# Shaping a nanobody against a CueP family protein

The starting design is a 126-residue nanobody modelled against strands and loops of its target, a CueP family metal-binding protein from Corynebacterium. All structures and binding effects here come from calculation, not experiment.

Target: MKLRVASSVLLMATALFTSACSSTANGLAAFDGRSAEEIIEELDQTPVTERATTFRASIHADELILSDQSEQISIEMPADKFYVSVAPYTSQTHDCFYHSLTTCTGELSNAPITVTIISDSGDTIIDKSTTTFDNGFIGMWLPRNLHGTLTIEYEGLTATQPISTDSDAPTCITTTRLF

Starting nanobody: QVQLVESGGGLVQAGGSLRLSCAASGLTSGIYTLAWFRRAPGKEREFVAAIDDADGSKYYADSVKGRFTISRDHAKNTVSLQMNSLRPEDTAVYYCAARKGWGGPESYNPDEYAYWGQGTRVTVSA

This is the structural model for those sequences.
């Protein structure tokens, strides 16, 4: 976290009148003290039409990066789990490696799907019916260092691909084409 | 720290194709925009293309739209420029550049980029 210290000029009267200015000096101050999980839950589930345009929020394996036009800050991700977002598609997709909570949009918004993740050792990690977020993604907290197979079913169509949650793995998966 | 090393330049006939590659190393945590600029003899650097690492958005100069494609390979830490339908006017030294920040109007301005490669020469013969 980079702290900007306003150096050096102390005026007794202006110190009392500057409290309102400090509330607007850092557009990312609203995130102070909030956990990565709380921010992700809020932002990934925000309807696309309601998403903020004044900052970006990018999910990396070990940190949530928040950026406006003047600064970037980092919030630590939980040590024991990895957040990955998957946008299944039938016809159109986009390139994505780090999931952007404020800009990434998948084709299939609010879509009922079945998600299955089986580890390489045969353990069932995820097996559920759910609905994609308004942004077209389904976000999942997974164990770190997982290696397995992701399967998504939608309206009789299926996609299957490898998935991993190593420290260099993508947090955004847009390669999941349904056939 | 941050190093950008271009490769793939050369001599090609008009109508041909080249693929430029930029090996990016030392990028720290952050939201970056990665870009290609070019400099023809006697001219200033001009924007060619950029990719926003935060969401994968791509930006192109009007003169290259439909012919050039920028792409990013995170596993190899590279950014590439596929150049098709090359014209003699594309002759230039091509530079890879990086800035911390997302894409937008600032992405077109070379003065906003902190990190630069040494450049790779592309010559398109008539």
């Amino acid at each position: 976290m980079k702290l900007r210290v306003a150096s050096s000029v102390l005026l007794m009267a202006t110190a009392l009148f500057t409290s309102a200015c400090s509330s607007t000096a850092n557009g990312l101050a609203a995130f102070d003290g909030r956990s990565a999980e709380e921010i992700i839950e809020e932002l990934d589930q925000t309807p696309v039409t309601e998403r903020a345009t004044t900052f970006r929020a990018s999910i990396h394996a070990d940190e949530l990066i928040l950026s406006d036009q003047s600064e970037q800050i980092s919030i630590e991700m939980p040590a024991d789990k990895f957040y990955v977002s998957v946008a299944p598609y039938t016809s159109q997709t986009h390139d994505c490696f780090y999931h952007s909570l404020t800009t990434c949009t998948g084709e299939l918004s609010n879509a009922p799907i079945t998600v299955t993740i089986i580890s390489d050792s045969g353990d069932t990690i995820i097996d559920k019916s759910t609905t994609t977020f308004d942004n077209g993604f389904i976000g999942m907290w997974l164990p770190r260092n997982l290696h397995g197979t992701l399967t998504i079913e939608y309206e009789g169509l299926t996609a299957t691909q490898p998935i991993s949650t190593d420290s260099d793995a993508p947090t955004c998966i847009t390669t999941t084409r349904l056939f | 720290q941050v190093q950008l090393v271009e490769s793939g330049g050369g001599l090609v006939q008009a109508g041909g194709s080249l693929r430029l590659s930029c090996a990016a190393s030392g990028l720290t945590s952050g939201i970056y925009t990665l870009a290609w600029f070019r400099r023809a003899p006697g001219k200033e650097r001009e924007f060619v293309a950029a990719i926003d690492d935060a969401d994968g958005s791509k930006y192109y100069a009007d003169s290259v739209k439909g012919r050039f494609t920028i792409s990013r390979d995170h596993a190899k830490n590279t950014v590439s420029l596929q150049m098709n339908s090359l014209r003699p006017e594309d002759t230039a030294v091509y530079y890879c550049a990086a800035r911390k920040g997302w894409g937008g109007p600032e992405s077109y301005n070379p003065d906003e980029y902190a990190y630069w490669g040494q450049g790779t020469r592309v010559t398109v013969s008539a």

Residues are numbered sequentially along each chain, not by an antibody scheme. All three of the nanobody's binding loops, the CDRs, touch the target. In CDR1, Ser29 hydrogen-bonds to target Glu63, and Ile31 rests against target Ser58 and Ile65. In CDR2, Asp55 hydrogen-bonds to target Thr103, and Lys58 forms a salt bridge with target Asp95. In CDR3, Lys100 lies against target Gln72, while Trp102 covers a patch that includes target Phe55 and Arg56. Framework residue His74 meets target Phe97 and Tyr98.

Each variant is made from, and compared with, the best design so far, called the incumbent.

## 1. Binder position 102

What happens on changing tryptophan 102 to phenylalanine in CDR3?

Result: The variant outperforms the starting design in silico and becomes the incumbent. Tryptophan touches target Phe55, Arg56, Ser67, Asp68 and Gln69, and phenylalanine keeps all but Gln69. The smaller ring may fit more comfortably, though the contacts alone do not explain the gain.

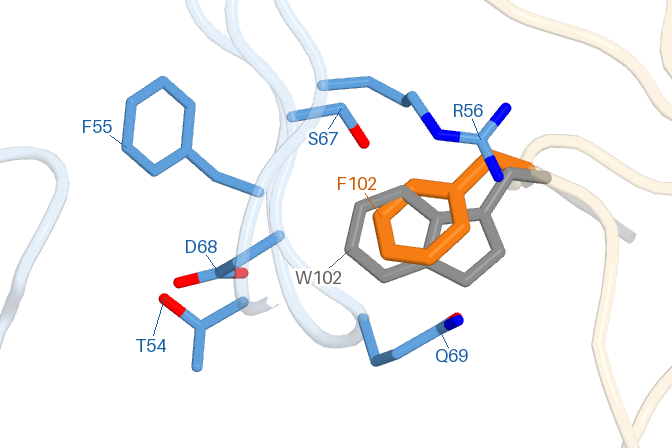
Tryptophan 102 (gray) to phenylalanine (orange), with target residues including Phe55, Arg56 and Ser67 in blue. Throughout, dashed lines are the polar contacts of just the one model drawn; only those that persist from model to model count as bonds in the text.

## 2. Binder position 31

How does the design respond to changing isoleucine 31 to tyrosine in CDR1?

Result: The change is predicted to destabilize the complex greatly, so Ile31 stays. Tyrosine keeps the contact with target Ser58 and a backbone hydrogen bond to target Gln72. It also bonds to target Arg56 and touches target Ser67, but leaves target Ile65. The new contacts probably cannot replace the hydrophobic fit between two isoleucines.

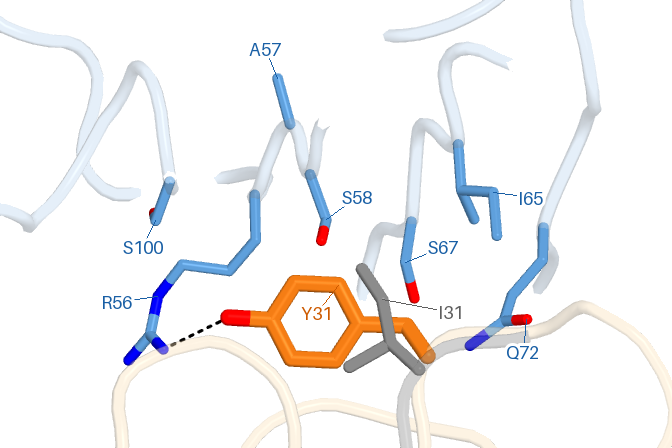
Isoleucine 31 to tyrosine, near target Arg56, Ser58, Ile65 and Gln72.

## 3. Binder position 29

What follows from changing serine 29 to arginine, also in CDR1?

Result: By the model, this variant is much less likely to bind, and it is dropped. Serine hydrogen-bonds to target Glu63. Arginine could in principle pair with that acid, yet the model finds no reliable placement for the variant. The long side chain may not fit where a short hydroxyl does.

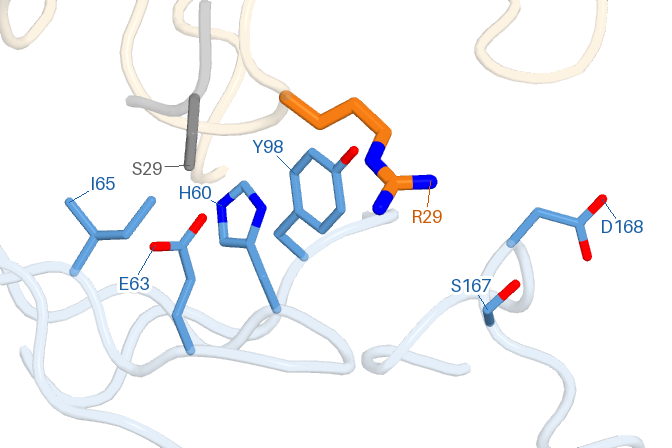
Serine 29 to arginine, overlaid on the earlier design's pose beside target His60, Glu63 and Ile65.

## 4. Binder position 99

Does changing arginine 99 to threonine in CDR3 make a difference?

Result: It underperforms badly in silico, and Arg99 is kept. Neither residue holds a steady target contact, but the nanobody shifts. Its Thr28 picks up target Ile65 and Gln72, while hydrogen bonds from binder Ser29, Ile31 and Asp55 to target Glu63, Gln72 and Thr103, respectively, disappear. Arg99 may act indirectly, by supporting the shape of its loop.

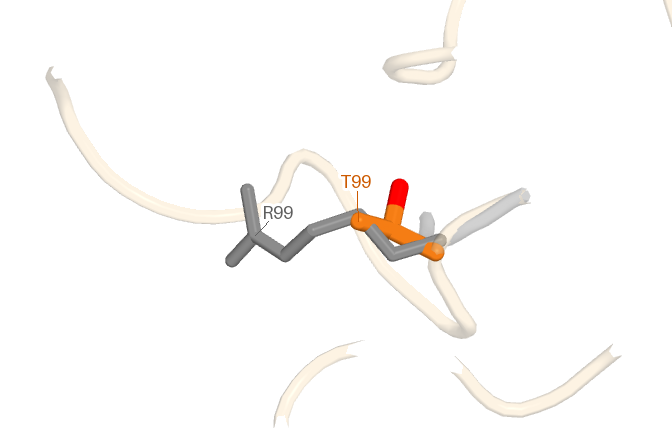
Arginine 99 to threonine, with the earlier binder overlaid on the new pose and no target residue near enough to draw.

## 5. Binder position 102

What is the effect of changing phenylalanine 102 to serine?

Result: A large destabilization is predicted, so Phe102 remains. The ring lies against target Phe55, Arg56, Ser67 and Asp68, whereas with serine the binding arrangement becomes uncertain. Both aromatic residues cover this patch, which suggests that it needs more surface than serine offers.

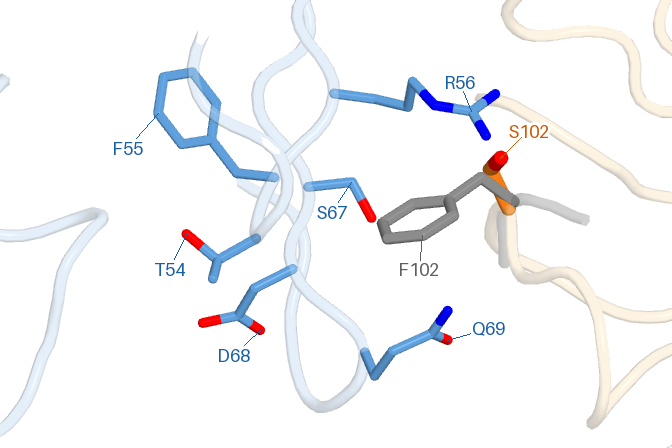
Phenylalanine 102 to serine, overlaid on the earlier design's pose near target Phe55, Arg56, Ser67 and Asp68.

## 6. Binder position 55

In CDR2, how does a change of aspartate 55 to isoleucine fare?

Result: Binding becomes far less likely, by the model, and the incumbent stands. Aspartate touches and hydrogen-bonds to target Thr103, while the isoleucine variant cannot be positioned with confidence. Losing a charged hydrogen-bond acceptor is a plausible cause.

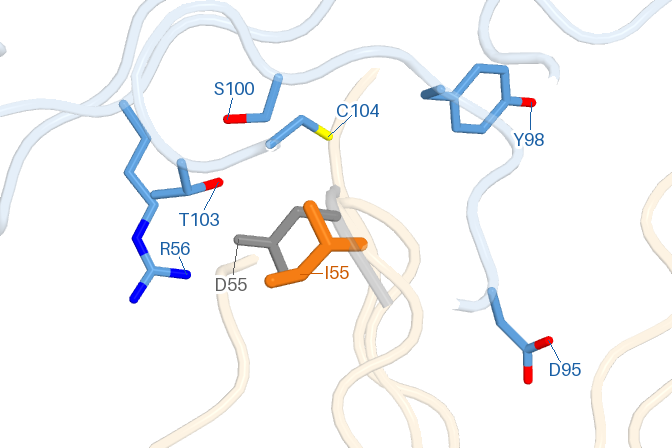
Aspartate 55 to isoleucine, near target Arg56, Tyr98 and Thr103.

## 7. Binder position 101

In CDR3, how does a change of glycine 101 to serine fare?

Result: Serine is predicted to stabilize the complex and is carried forward. Glycine only grazes target Gln72, whereas serine hydrogen-bonds to target Gln69. A hydroxyl seems to suit this polar spot, adding a bond with little bulk.

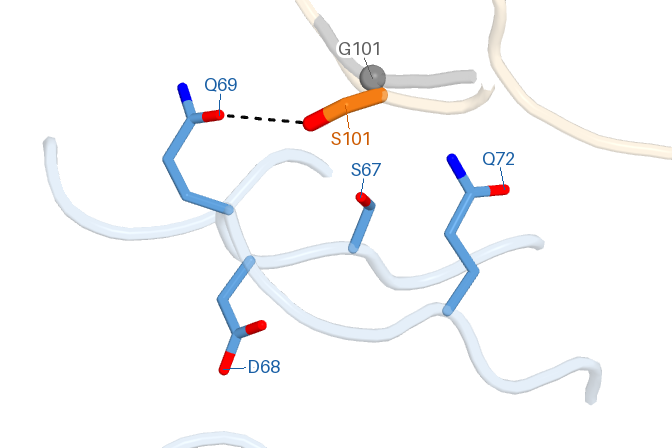
Glycine 101 to serine, beside target Ser67, Asp68, Gln69 and Gln72.

## 8. Binder position 99

What comes of changing arginine 99 to asparagine?

Result: The variant underperforms by a wide margin in silico and is discarded. Arginine only brushes target Gln69, and asparagine has no lasting contact. The nanobody shifts again, making some new CDR1 contacts but losing the bonds from Ser29 to target Glu63 and from Ile31 to target Gln72. Two replacements with similar consequences strengthen the case that Arg99 helps hold the pose.

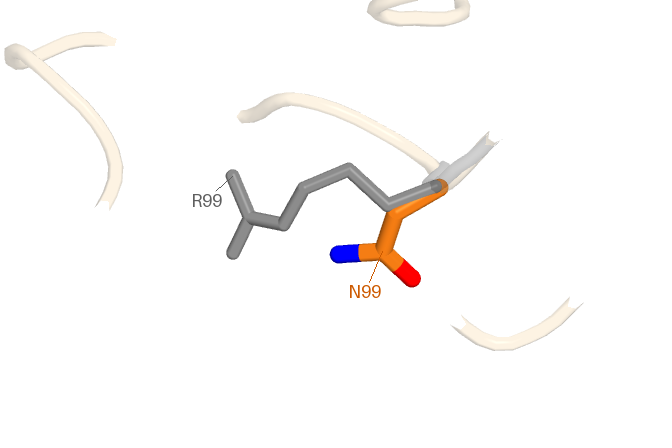
Arginine 99 to asparagine, with the earlier binder overlaid on the new pose and no target residue within drawing range.

## 9. Binder position 54

What happens on changing alanine 54 to aspartate in CDR2?

Result: By the model, this variant is far more likely to bind, and it becomes the incumbent. Alanine simply touches target Arg56. Aspartate forms a salt bridge with it, hydrogen-bonds to target Ser58, and nestles against target Ser58 and Tyr98. Its backbone also bonds to the backbone of target Phe97 and Tyr98.

Binder Asp52 and Asp55 gain salt bridges to the same arginine, and binder Ile31 now touches it. Surrounding one positive charge with three acids probably outweighs the small losses, such as the contact between binder His74 and target Tyr98.

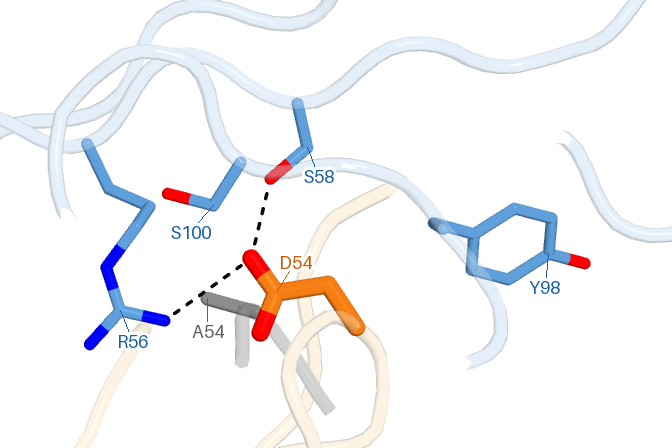
Alanine 54 to aspartate, with target Arg56, Ser58, Tyr98 and Ser100.

## 10. Binder position 54

How does the design respond to changing aspartate 54 to tryptophan?

Result: Tryptophan is predicted to destabilize the complex severely, so Asp54 stays. Aspartate ties together target Arg56, Ser58, Phe97 and Tyr98, while the variant yields no dependable pose. A bulky, neutral ring cannot form the salt bridge and probably crowds the site.

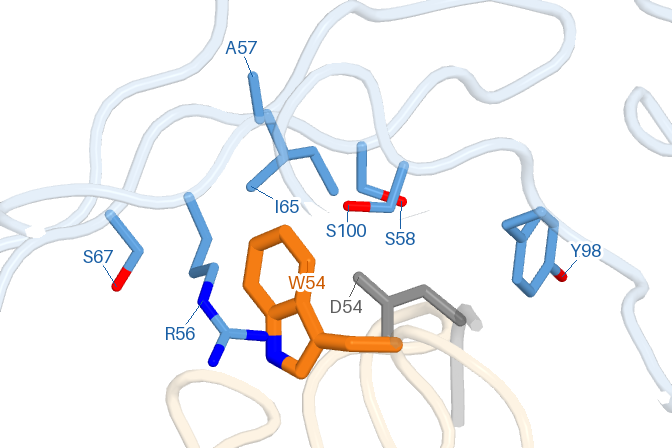
Aspartate 54 to tryptophan, among target Arg56, Ser58, Ile65 and Tyr98.

## 11. Binder position 101

What follows from changing serine 101 to lysine?

Result: In silico it underperforms heavily, and serine is retained. Both Ser101 and Arg99 of the incumbent hydrogen-bond to target Gln69, and the variant loses both bonds. Lysine gains a backbone bond to target Gln72 but brings a positive charge close to target Arg56, so repulsion likely adds to the cost.

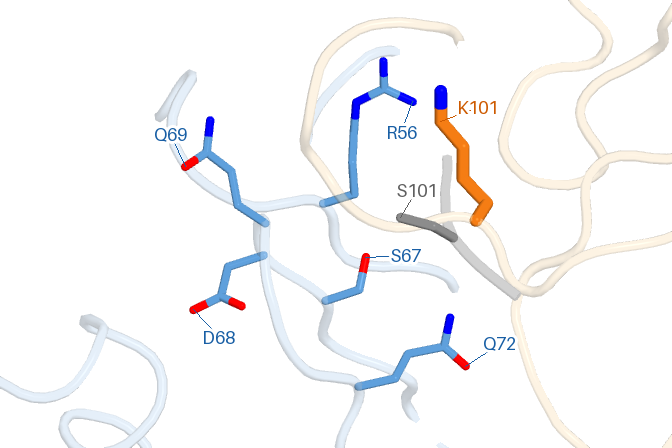
Serine 101 to lysine, near target Arg56, Gln69 and Gln72.

## 12. Binder position 101

What is the effect of changing serine 101 to leucine?

Result: The variant is less likely to bind, by the model, and is set aside. Leucine leans on target Arg56 and makes backbone bonds to target Ser67 and Gln72. Both bonds to target Gln69 vanish again, and binder Phe102 trades target Phe55 and Arg56 for target Ser70 and Glu71. The penalty is milder than with lysine, perhaps because leucine is uncharged.

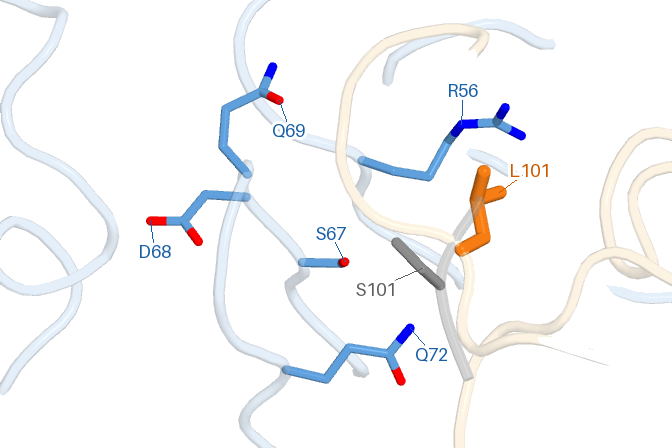
Serine 101 to leucine, near target Arg56, Ser67, Gln69 and Gln72.

## 13. Binder position 100

Does changing lysine 100 to arginine in CDR3 make a difference?

Result: It is predicted to destabilize the complex strongly, and Lys100 remains. Lysine rests against target Gln72, whereas arginine hydrogen-bonds to it. Elsewhere, binder Asp54 leaves target Ser58 for target Ser100 and Thr103, and binder Ile31 loses target Arg56. Even a change that preserves charge can apparently disturb the fit of other loops.

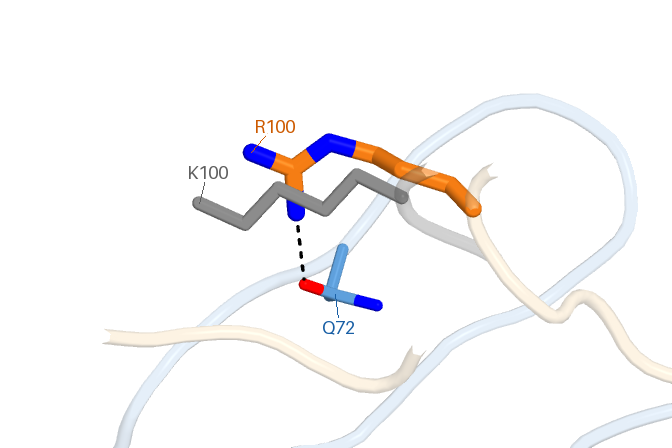
Lysine 100 to arginine, beside target Gln72.

## 14. Binder position 54

What comes of changing aspartate 54 to glycine?

Result: Glycine underperforms in silico and is not adopted. Aspartate's network gives way to a backbone hydrogen bond with target Ser58. Binder Asp52 and Asp55 also lose their salt bridges to target Arg56, which suggests that Asp54 organizes the whole acidic cluster.

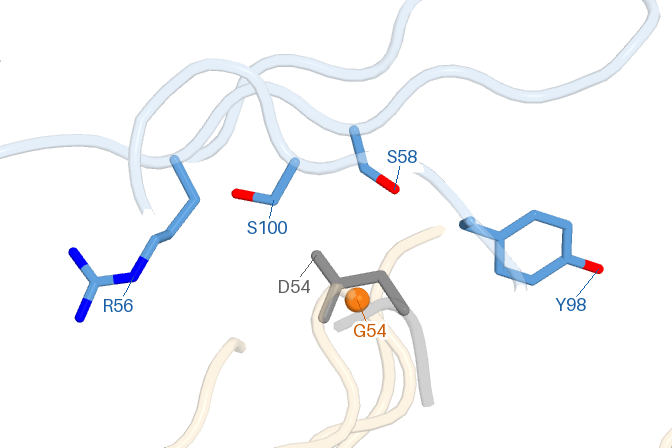
Aspartate 54 to glycine, with target Arg56, Ser58 and Tyr98.

## 15. Binder position 55

How does a change of aspartate 55 to tyrosine fare?

Result: The model makes this variant much less likely to bind, so Asp55 stays. Tyrosine lies against target His94, Thr103 and Cys104, but gives up the salt bridge to target Arg56 and the hydrogen bond to target Thr103. Binder Asp54 also loses its backbone bonds to target Phe97 and Tyr98. As with isoleucine, nonpolar surface seems a poor substitute for the carboxylate.

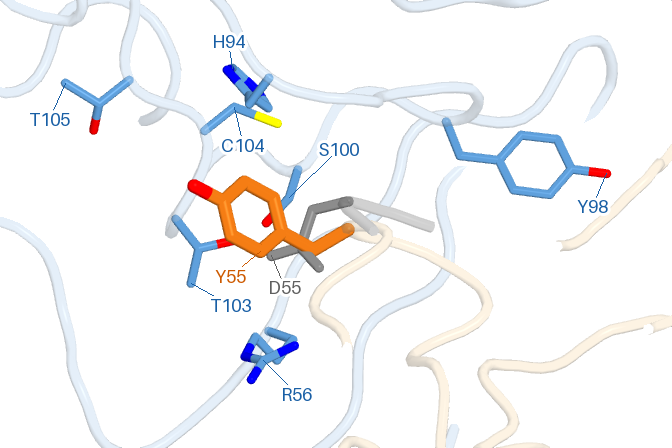
Aspartate 55 to tyrosine, near target Arg56, His94, Thr103 and Cys104.

## What this target wants

The best design carries three changes: tryptophan 102 to phenylalanine, glycine 101 to serine and alanine 54 to aspartate. It far outperforms the start in silico, and its interface is predicted with confidence.

Final nanobody: QVQLVESGGGLVQAGGSLRLSCAASGLTSGIYTLAWFRRAPGKEREFVAAIDDDDGSKYYADSVKGRFTISRDHAKNTVSLQMNSLRPEDTAVYYCAARKSFGGPESYNPDEYAYWGQGTRVTVSA

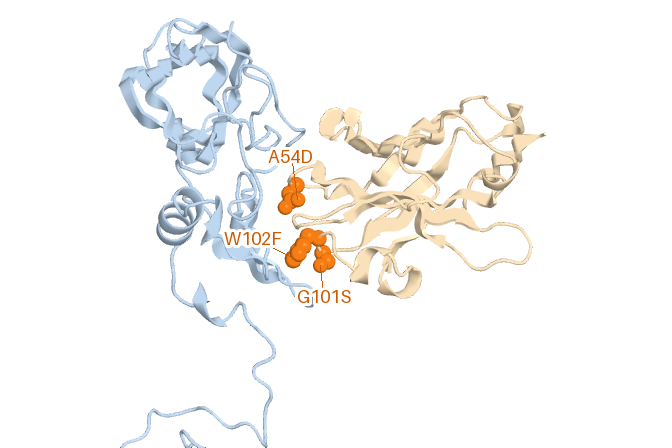
The whole final complex, with the target pale blue, the binder pale orange and the side chains that differ from the start as orange spheres.

The predictions favor an interface built around target Arg56. Binder Asp52, Asp54 and Asp55 pair with its charge, while hydrophobic Ile31 and aromatic Phe102 lie against it and the surrounding surface. Small hydroxyl side chains are favored at binder positions 29 and 101, where they bond to target Glu63 and Gln69. The model also prefers lysine over arginine at binder position 100, and arginine at 99, which appears to steady the pose.

The predictions argue against removing the acids at binder positions 54 and 55, placing positive charge near target Arg56, losing the ring at binder position 102, or adding bulk at binder positions 29, 31 and 101. A new contact is best judged alongside what it costs across the rest of the interface.